The target is a DUF2397 family protein from Halobacillus yeomjeoni. The site considered here is formed by two helical segments and the loop that follows the second, and it mixes aromatic side chains with polar and charged ones.

Target sequence: MNGIRKPLLQETLYLCTDQWVYRVIIHYCYKRYKGSDGYVSPEELLEYLQGTEEFENYSLEEVEHDLKALELLGNLVSTNEQHETQESGSKSEVRYKVSEVTVGFQKVIERLESTKLEKHAI

The binder is a nanobody (VHH) with this starting sequence: QVQLVESGGGLVQAGGSLRLSCGASGTTVSDYLMGWYRQASGKQRELVASITRKGKTDYADSVKGRFTISRDNAKNTVYLQMNSLKPEDTAVYYCKATRVIDYDLIAYWGQGTQVTVSS

Structure prediction before any mutation:
Amino acid sequence: MNGIRKPLLQETLYLCTDQWVYRVIIHYCYKRYKGSDGYVSPEELLEYLQGTEEFENYSLEEVEHDLKALELLGNLVSTNEQHETQESGSKSEVRYKVSEVTVGFQKVIERLESTKLEKHAI
Amino acid sequence: QVQLVESGGGLVQAGGSLRLSCGASGTTVSDYLMGWYRQASGKQRELVASITRKGKTDYADSVKGRFTISRDNAKNTVYLQMNSLKPEDTAVYYCKATRVIDYDLIAYWGQGTQVTVSS
Repeated sequence: MNGIRKPLLQETLYLCTDQWVYRVIIHYCYKRYKGSDGYVSPEELLEYLQGTEEFENYSLEEVEHDLKALELLGNLVSTNEQHETQESGSKSEVRYKVSEVTVGFQKVIERLESTKLEKHAI
Repeated sequence: QVQLVESGGGLVQAGGSLRLSCGASGTTVSDYLMGWYRQASGKQRELVASITRKGKTDYADSVKGRFTISRDNAKNTVYLQMNSLKPEDTAVYYCKATRVIDYDLIAYWGQGTQVTVSS
């Protein structure tokens, strides 16, 4: 019942924003979710983005910024909640996973893409 | 059939230098994000250096200023120049080629070459 009353405005923004790299990031994180424990490090995501033609010049700073933005929007959850003190370690230990609501969105999108392909294959 | 073959590993004293090579067949290295990774005994594989198709390089903090990645497209080969080697650089070094097509990751690994740095 609580889910019916709660708007999902923030969590839907990645679907409609001109910052379409968010959709690419969520697509990758969703594929990792389906394959394993689903956690993605900033370094791993950087390799993925730099493997594309469109985002080949992305930096680690930009990746970290976008991952944090998607976390704040509610699309990702992170592992760093429990680090109260900044040890001399790096922030590269933070990892991200798609949130349950975002998994739901991506499952619907996946189904709709299958329907479009079947419709176009007349 | 993409194949990556590493060479140039071996035993070297601390402070010494080695140059690793990654030769590619079945593809063109200029079409890929190329990277060097290493895995020390009992540890996870970690990125050491990478070079994008347009030549942008990135390095792990532990090797910045000591290691240099480069690419020779005419020889279809990627290099890792390793200077001022330390015992903690001891690992198996792997070459990796990565490309994303239709947002699907395509990656190939070499078989690795051992680097051992003695004190």

Residues are numbered sequentially along each chain, not by an antibody scheme. On the target, the first helical segment presents Trp20, Val24, His27, Tyr28 and Lys31, the second presents Glu47, Tyr48, Gln50 and Gly51, and the glutamate-rich loop runs from Thr52 to Tyr58. All structures and binding outcomes described here are computed, not measured. Each design is compared with its parent sequence, the best one found up to that point.

The T52S design scores far below the starting sequence. Binder Thr52, in CDR2, rests against target Gln50, and with serine in its place the model finds no reliable placement for the nanobody. Serine keeps the hydroxyl but lacks the methyl group, which suggests that the branched shape of threonine matters, either for packing or for steadying CDR2.

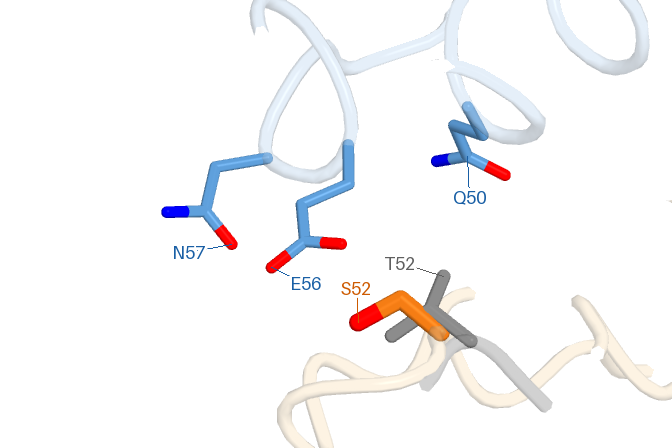
Binder mutation T52S beside target Gln50, Glu56 and Asn57, with the old side chain in gray, the new one in orange and target residues in blue. Here and below, any dashes link polar atoms that lie close in one sampled model; a bond that most other predictions lack is treated as absent in the text.

R53Y/K96R also scores far below the parent sequence. In the parent, CDR2 Arg53 forms salt bridges with target Glu53 and Glu56, while CDR3 Lys96 lies against target Glu47 and pairs with its charge. The variant has no dependable pose. Tyrosine removes a positive charge facing the acidic loop, and arginine keeps the charge at 96 in a bulkier form, so either mutation or both could be responsible.

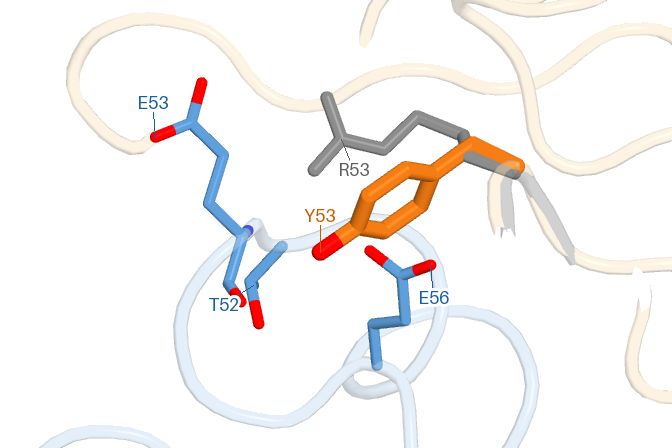
Binder mutation R53Y, laid onto the parent's pose, with target Thr52, Glu53 and Glu56.

With V100N, the design scores below the parent sequence. Val100 in CDR3 nestles against target Tyr48, Gly51 and Thr52, and its backbone hydrogen-bonds to that of Gly51. Asparagine is of similar size but polar, and it leaves the docking uncertain. Its amide would probably have to shed water here without finding good partners in return.

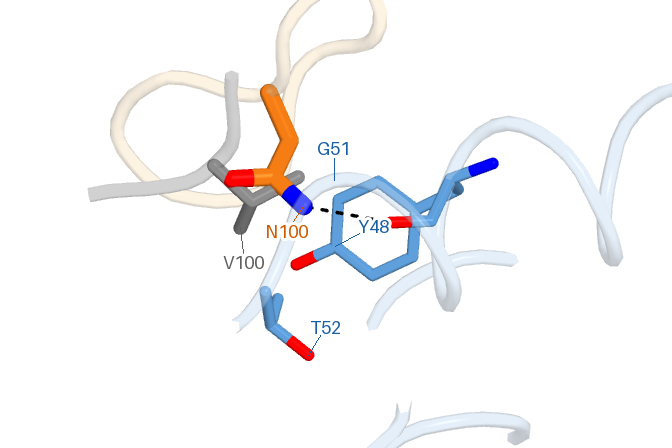
Binder mutation V100N with target Tyr48, Gly51 and Thr52.

R53S yields a design that scores below the parent sequence. Serine is short and neutral, so it cannot replace the salt bridges from binder Arg53 to target Glu53 and Glu56, and no convincing complex emerges. Because this mutation stands alone, it supports the inference that a long, positive side chain suits the acidic loop.

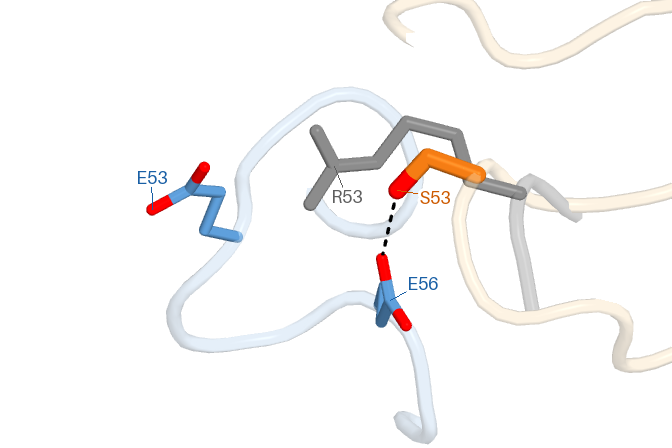
Binder mutation R53S with target Glu53 and Glu56.

The D58N/Y103W design scores above the parent sequence. At CDR2 position 58, asparagine keeps the hydrogen bond that aspartate makes to target Gln50. In CDR3, Tyr103 packs against target Val24, whereas Trp103 also reaches target Trp20 and Thr52. Its backbone hydrogen bond to target Tyr48 persists, while that to His27 gives way to one with Lys31. The larger indole plausibly covers more of the surface between the helices, and removing a negative charge may help near an acidic site, but the two effects are not separated. Both mutations are carried forward.

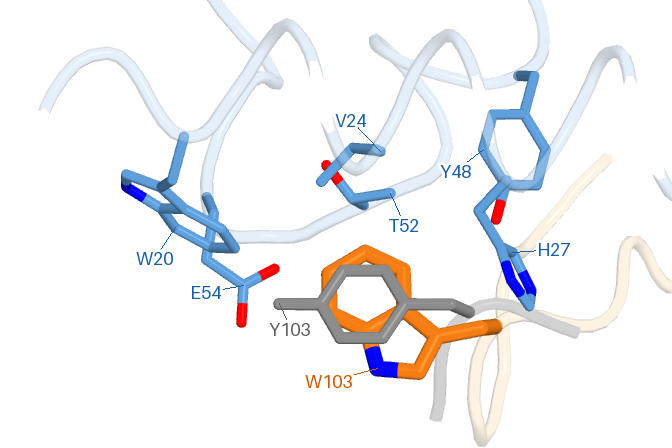
Binder mutation Y103W among target Trp20, Val24, His27, Tyr48, Thr52 and Glu54.

V100F scores far below this new parent sequence. Valine's fit against target Tyr48, Gly51 and Thr52 is replaced by a complex that cannot be modelled with confidence. Phenylalanine is hydrophobic too, so hydrophobicity alone is not enough. A likely explanation is that the binder lies close to the target backbone at Gly51, leaving little room for a ring.

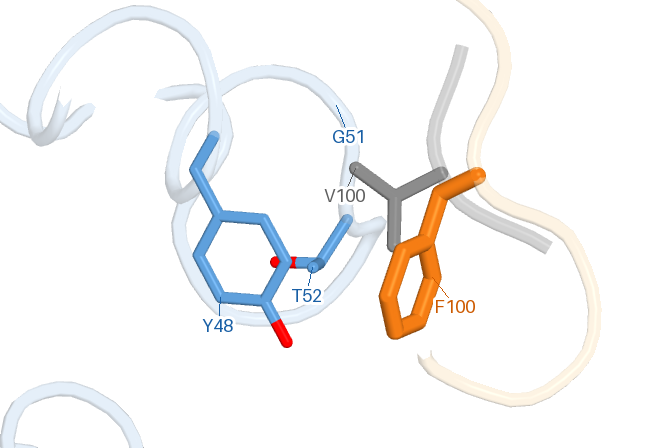
Binder mutation V100F with target Tyr48, Gly51 and Thr52.

The design carrying S50Q scores below the parent sequence. Binder position 50, in CDR2, only grazes target Gln50 whether it holds serine or glutamine. The losses appear nearby: binder Thr52 no longer packs against target Gln50, and binder Arg53 loses its salt bridge to target Glu56. The longer side chain seems to disturb its neighbours while adding nothing of its own.

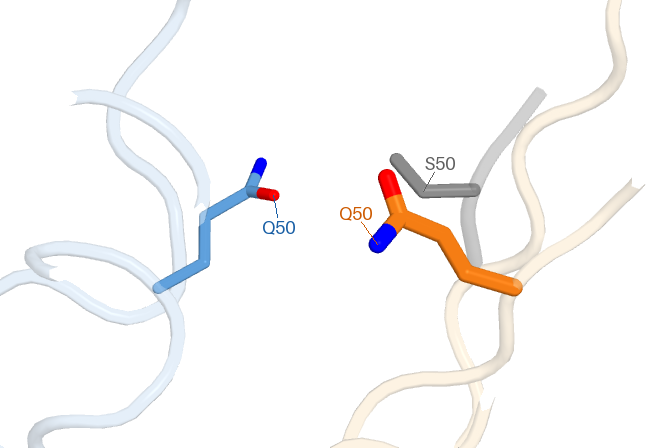
Binder mutation S50Q next to the target's Gln50.

With K96N, the design scores far below the parent sequence. Binder Lys96 forms a salt bridge with target Glu47, and asparagine has neither the charge nor the reach to reproduce it. No trustworthy pose remains, which points to this charge pair as an anchor of the predicted interface.

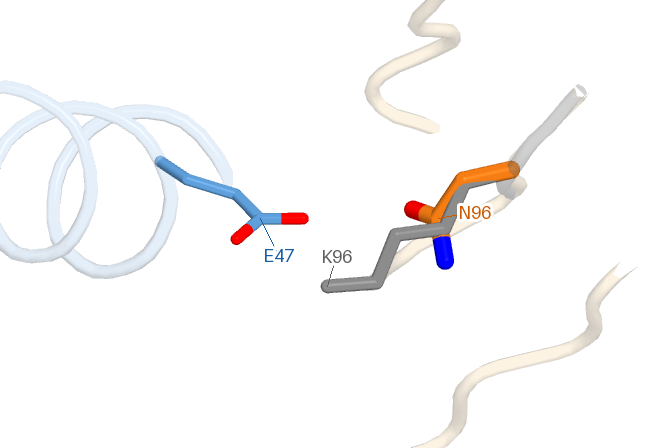
Binder mutation K96N, laid onto the parent's pose, with target Glu47.

T98D likewise scores far below the parent sequence. Thr98 in CDR3 touches target Glu47 and hydrogen-bonds to it, while the aspartate variant cannot be placed reliably. In the parent's arrangement, aspartate would set one carboxylate beside another, so charge repulsion is the probable cause.

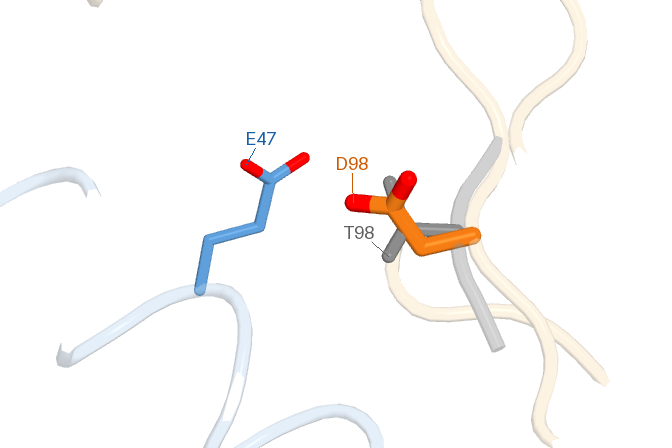
Binder mutation T98D, laid onto the parent's pose, with target Glu47.

The L33F/W103Y design scores below the parent sequence. Leu33 in CDR1 contacts target Glu47 and Gln50, but phenylalanine keeps only Gln50. The restored tyrosine at binder position 103 leans on target His27 instead of Trp20, Val24 and Thr52, although the backbone hydrogen bonds to Lys31 and Tyr48 survive. The nanobody also shifts: its Thr52 leaves target Gln50, its Arg53 loses the salt bridge to Glu56, and its Thr98 loses the hydrogen bond to Glu47. These dispersed changes cannot be assigned to either mutation alone.

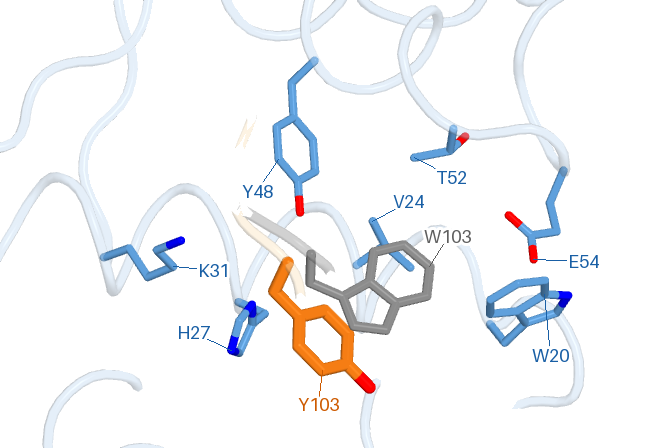
Binder mutation W103Y among target Trp20, Val24, His27, Lys31, Tyr48, Thr52 and Glu54.

L105P scores above the parent sequence and is retained alongside D58N/Y103W. Leu105 in CDR3 packs against target Tyr48, and proline adds Tyr28 and Lys31, thereby touching both helical segments. Elsewhere, binder Leu33 loses contact with target Glu47. The compact ring appears to suit this partly aromatic surface, and its restricted backbone may also help hold CDR3 in shape.

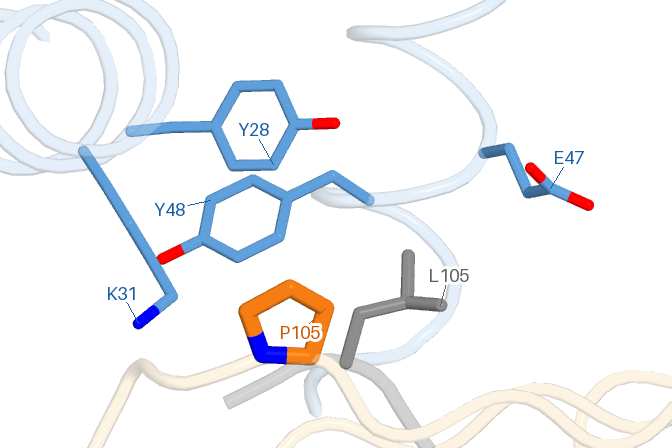
Binder mutation L105P with target Tyr28, Lys31, Glu47 and Tyr48.

The design with V100L/D104N scores far below the updated parent sequence. In the parent, binder Val100 sits against target Tyr48, Gly51 and Thr52, and CDR3 Asp104 forms a salt bridge with target Lys31. The variant has no well-defined binding mode. Leucine is longer than valine and branches farther from the backbone, while asparagine removes the charge at 104. Both changes look conservative, and their contributions cannot be told apart.

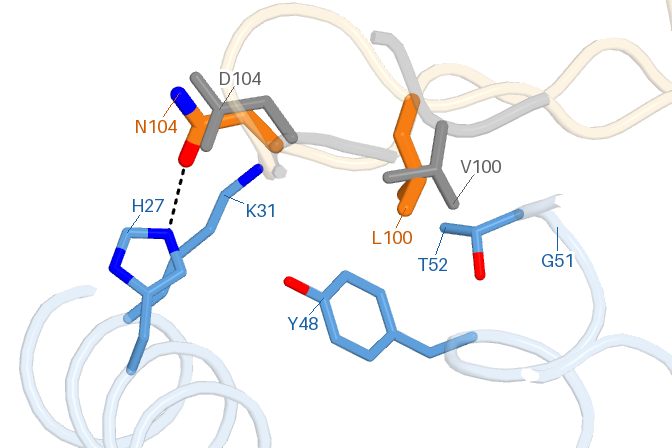
Binder mutations V100L/D104N with target His27, Lys31, Tyr48, Gly51 and Thr52.

N58L/V100Y also scores far below the parent sequence, again without a credible pose. The leucine side chain cannot make the hydrogen bond from binder Asn58 to target Gln50, and tyrosine puts a large ring where valine meets target Tyr48, Gly51 and Thr52. Crowding at binder position 100 would agree with V100F, though the change at 58 may contribute.

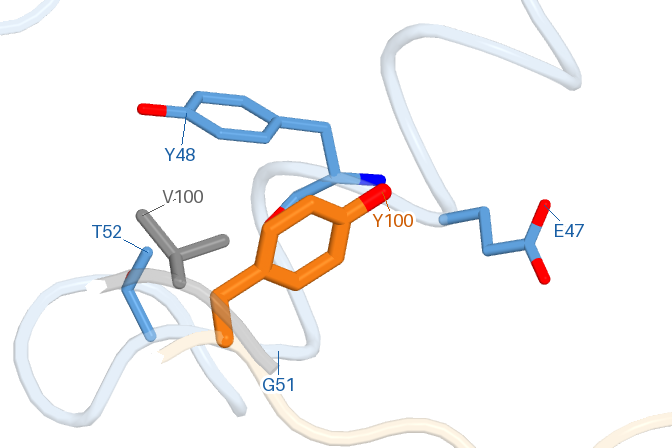
Binder mutation V100Y with target Glu47, Tyr48, Gly51 and Thr52.

With T98L, the design scores above the parent sequence and takes its place. Leucine trades threonine's hydrogen bond to target Glu47 for packing against the same residue, and binder Leu33 regains its contact there. Meanwhile, binder Val100 loses its backbone hydrogen bond to target Gly51, and binder Asp104 its salt bridge to target Lys31. Glutamate has a nonpolar stem beneath its charged tip, and better packing around that stem may outweigh the lost polar contacts.

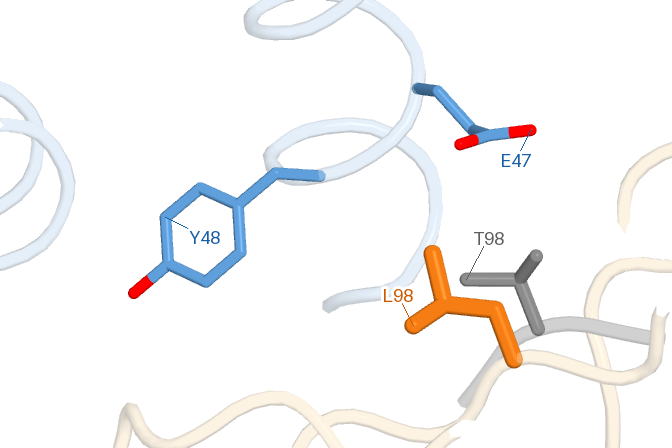
Binder mutation T98L with target Glu47 and Tyr48.

The R99K/W103F design scores below the parent sequence. CDR3 position 99 makes no consistent contact with the target as either arginine or lysine. Binder Trp103 in this parent packs against target Trp20, Val24, Thr52, Glu54 and Phe55; phenylalanine keeps all but Phe55, along with the backbone hydrogen bonds to His27 and Tyr48. Binder Lys56 stops packing against target Asn57 and gains hydrogen bonds to the backbone of Asn57 and Tyr58. The smaller ring's reduced coverage could explain the result, but an indirect effect of R99K is not excluded.

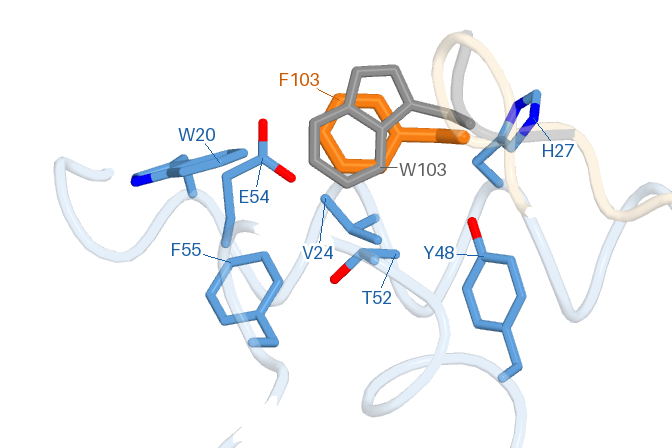
Binder mutation W103F among target Trp20, Val24, His27, Tyr48, Thr52, Glu54 and Phe55.

The best design overall carries D58N/T98L/Y103W/L105P. It scores far above the starting sequence, and its interface is predicted with moderate confidence.

Final sequence: QVQLVESGGGLVQAGGSLRLSCGASGTTVSDYLMGWYRQASGKQRELVASITRKGKTNYADSVKGRFTISRDNAKNTVYLQMNSLKPEDTAVYYCKALRVIDWDPIAYWGQGTQVTVSS

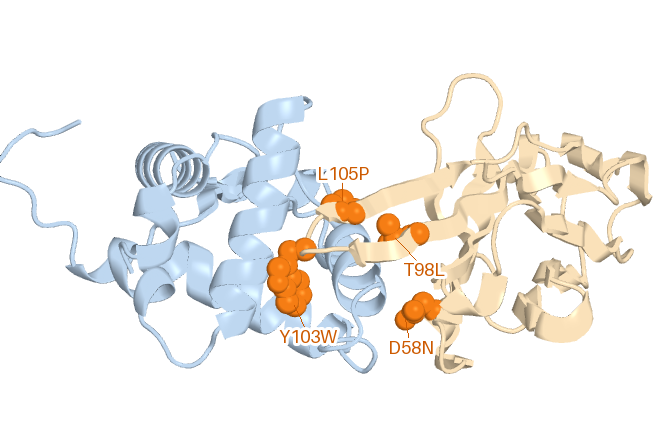
The final complex, with the target in pale blue, the binder in pale orange and the side chains that differ from the start as orange spheres.

Against this target, the predictions favor a binder that meets the glutamates with positive charge and covers the helices with closely fitted nonpolar side chains. The charges come from binder Lys96, paired with target Glu47, and binder Arg53, paired with target Glu53 and Glu56. Around target Glu47, the binder's framework Tyr37 supplies a hydrogen bond while its Leu33 and Leu98 supply packing, with leucine preferred to threonine at 98. Target Gln50 is met by threonine at binder position 52 and a hydrogen-bonding side chain at 58.

In CDR3, the predictions favor a small, branched, nonpolar valine at 100 and a proline at 105. They also lean toward a broad tryptophan at 103 and toward keeping Asp104, which ends up hydrogen-bonded to target His27, although neither position is tested alone. They disfavor removing the positive charge at binder position 53 or 96, placing an acid at 98, trimming 52 to serine, lengthening 50 to glutamine, and putting a polar or bulkier side chain at 100.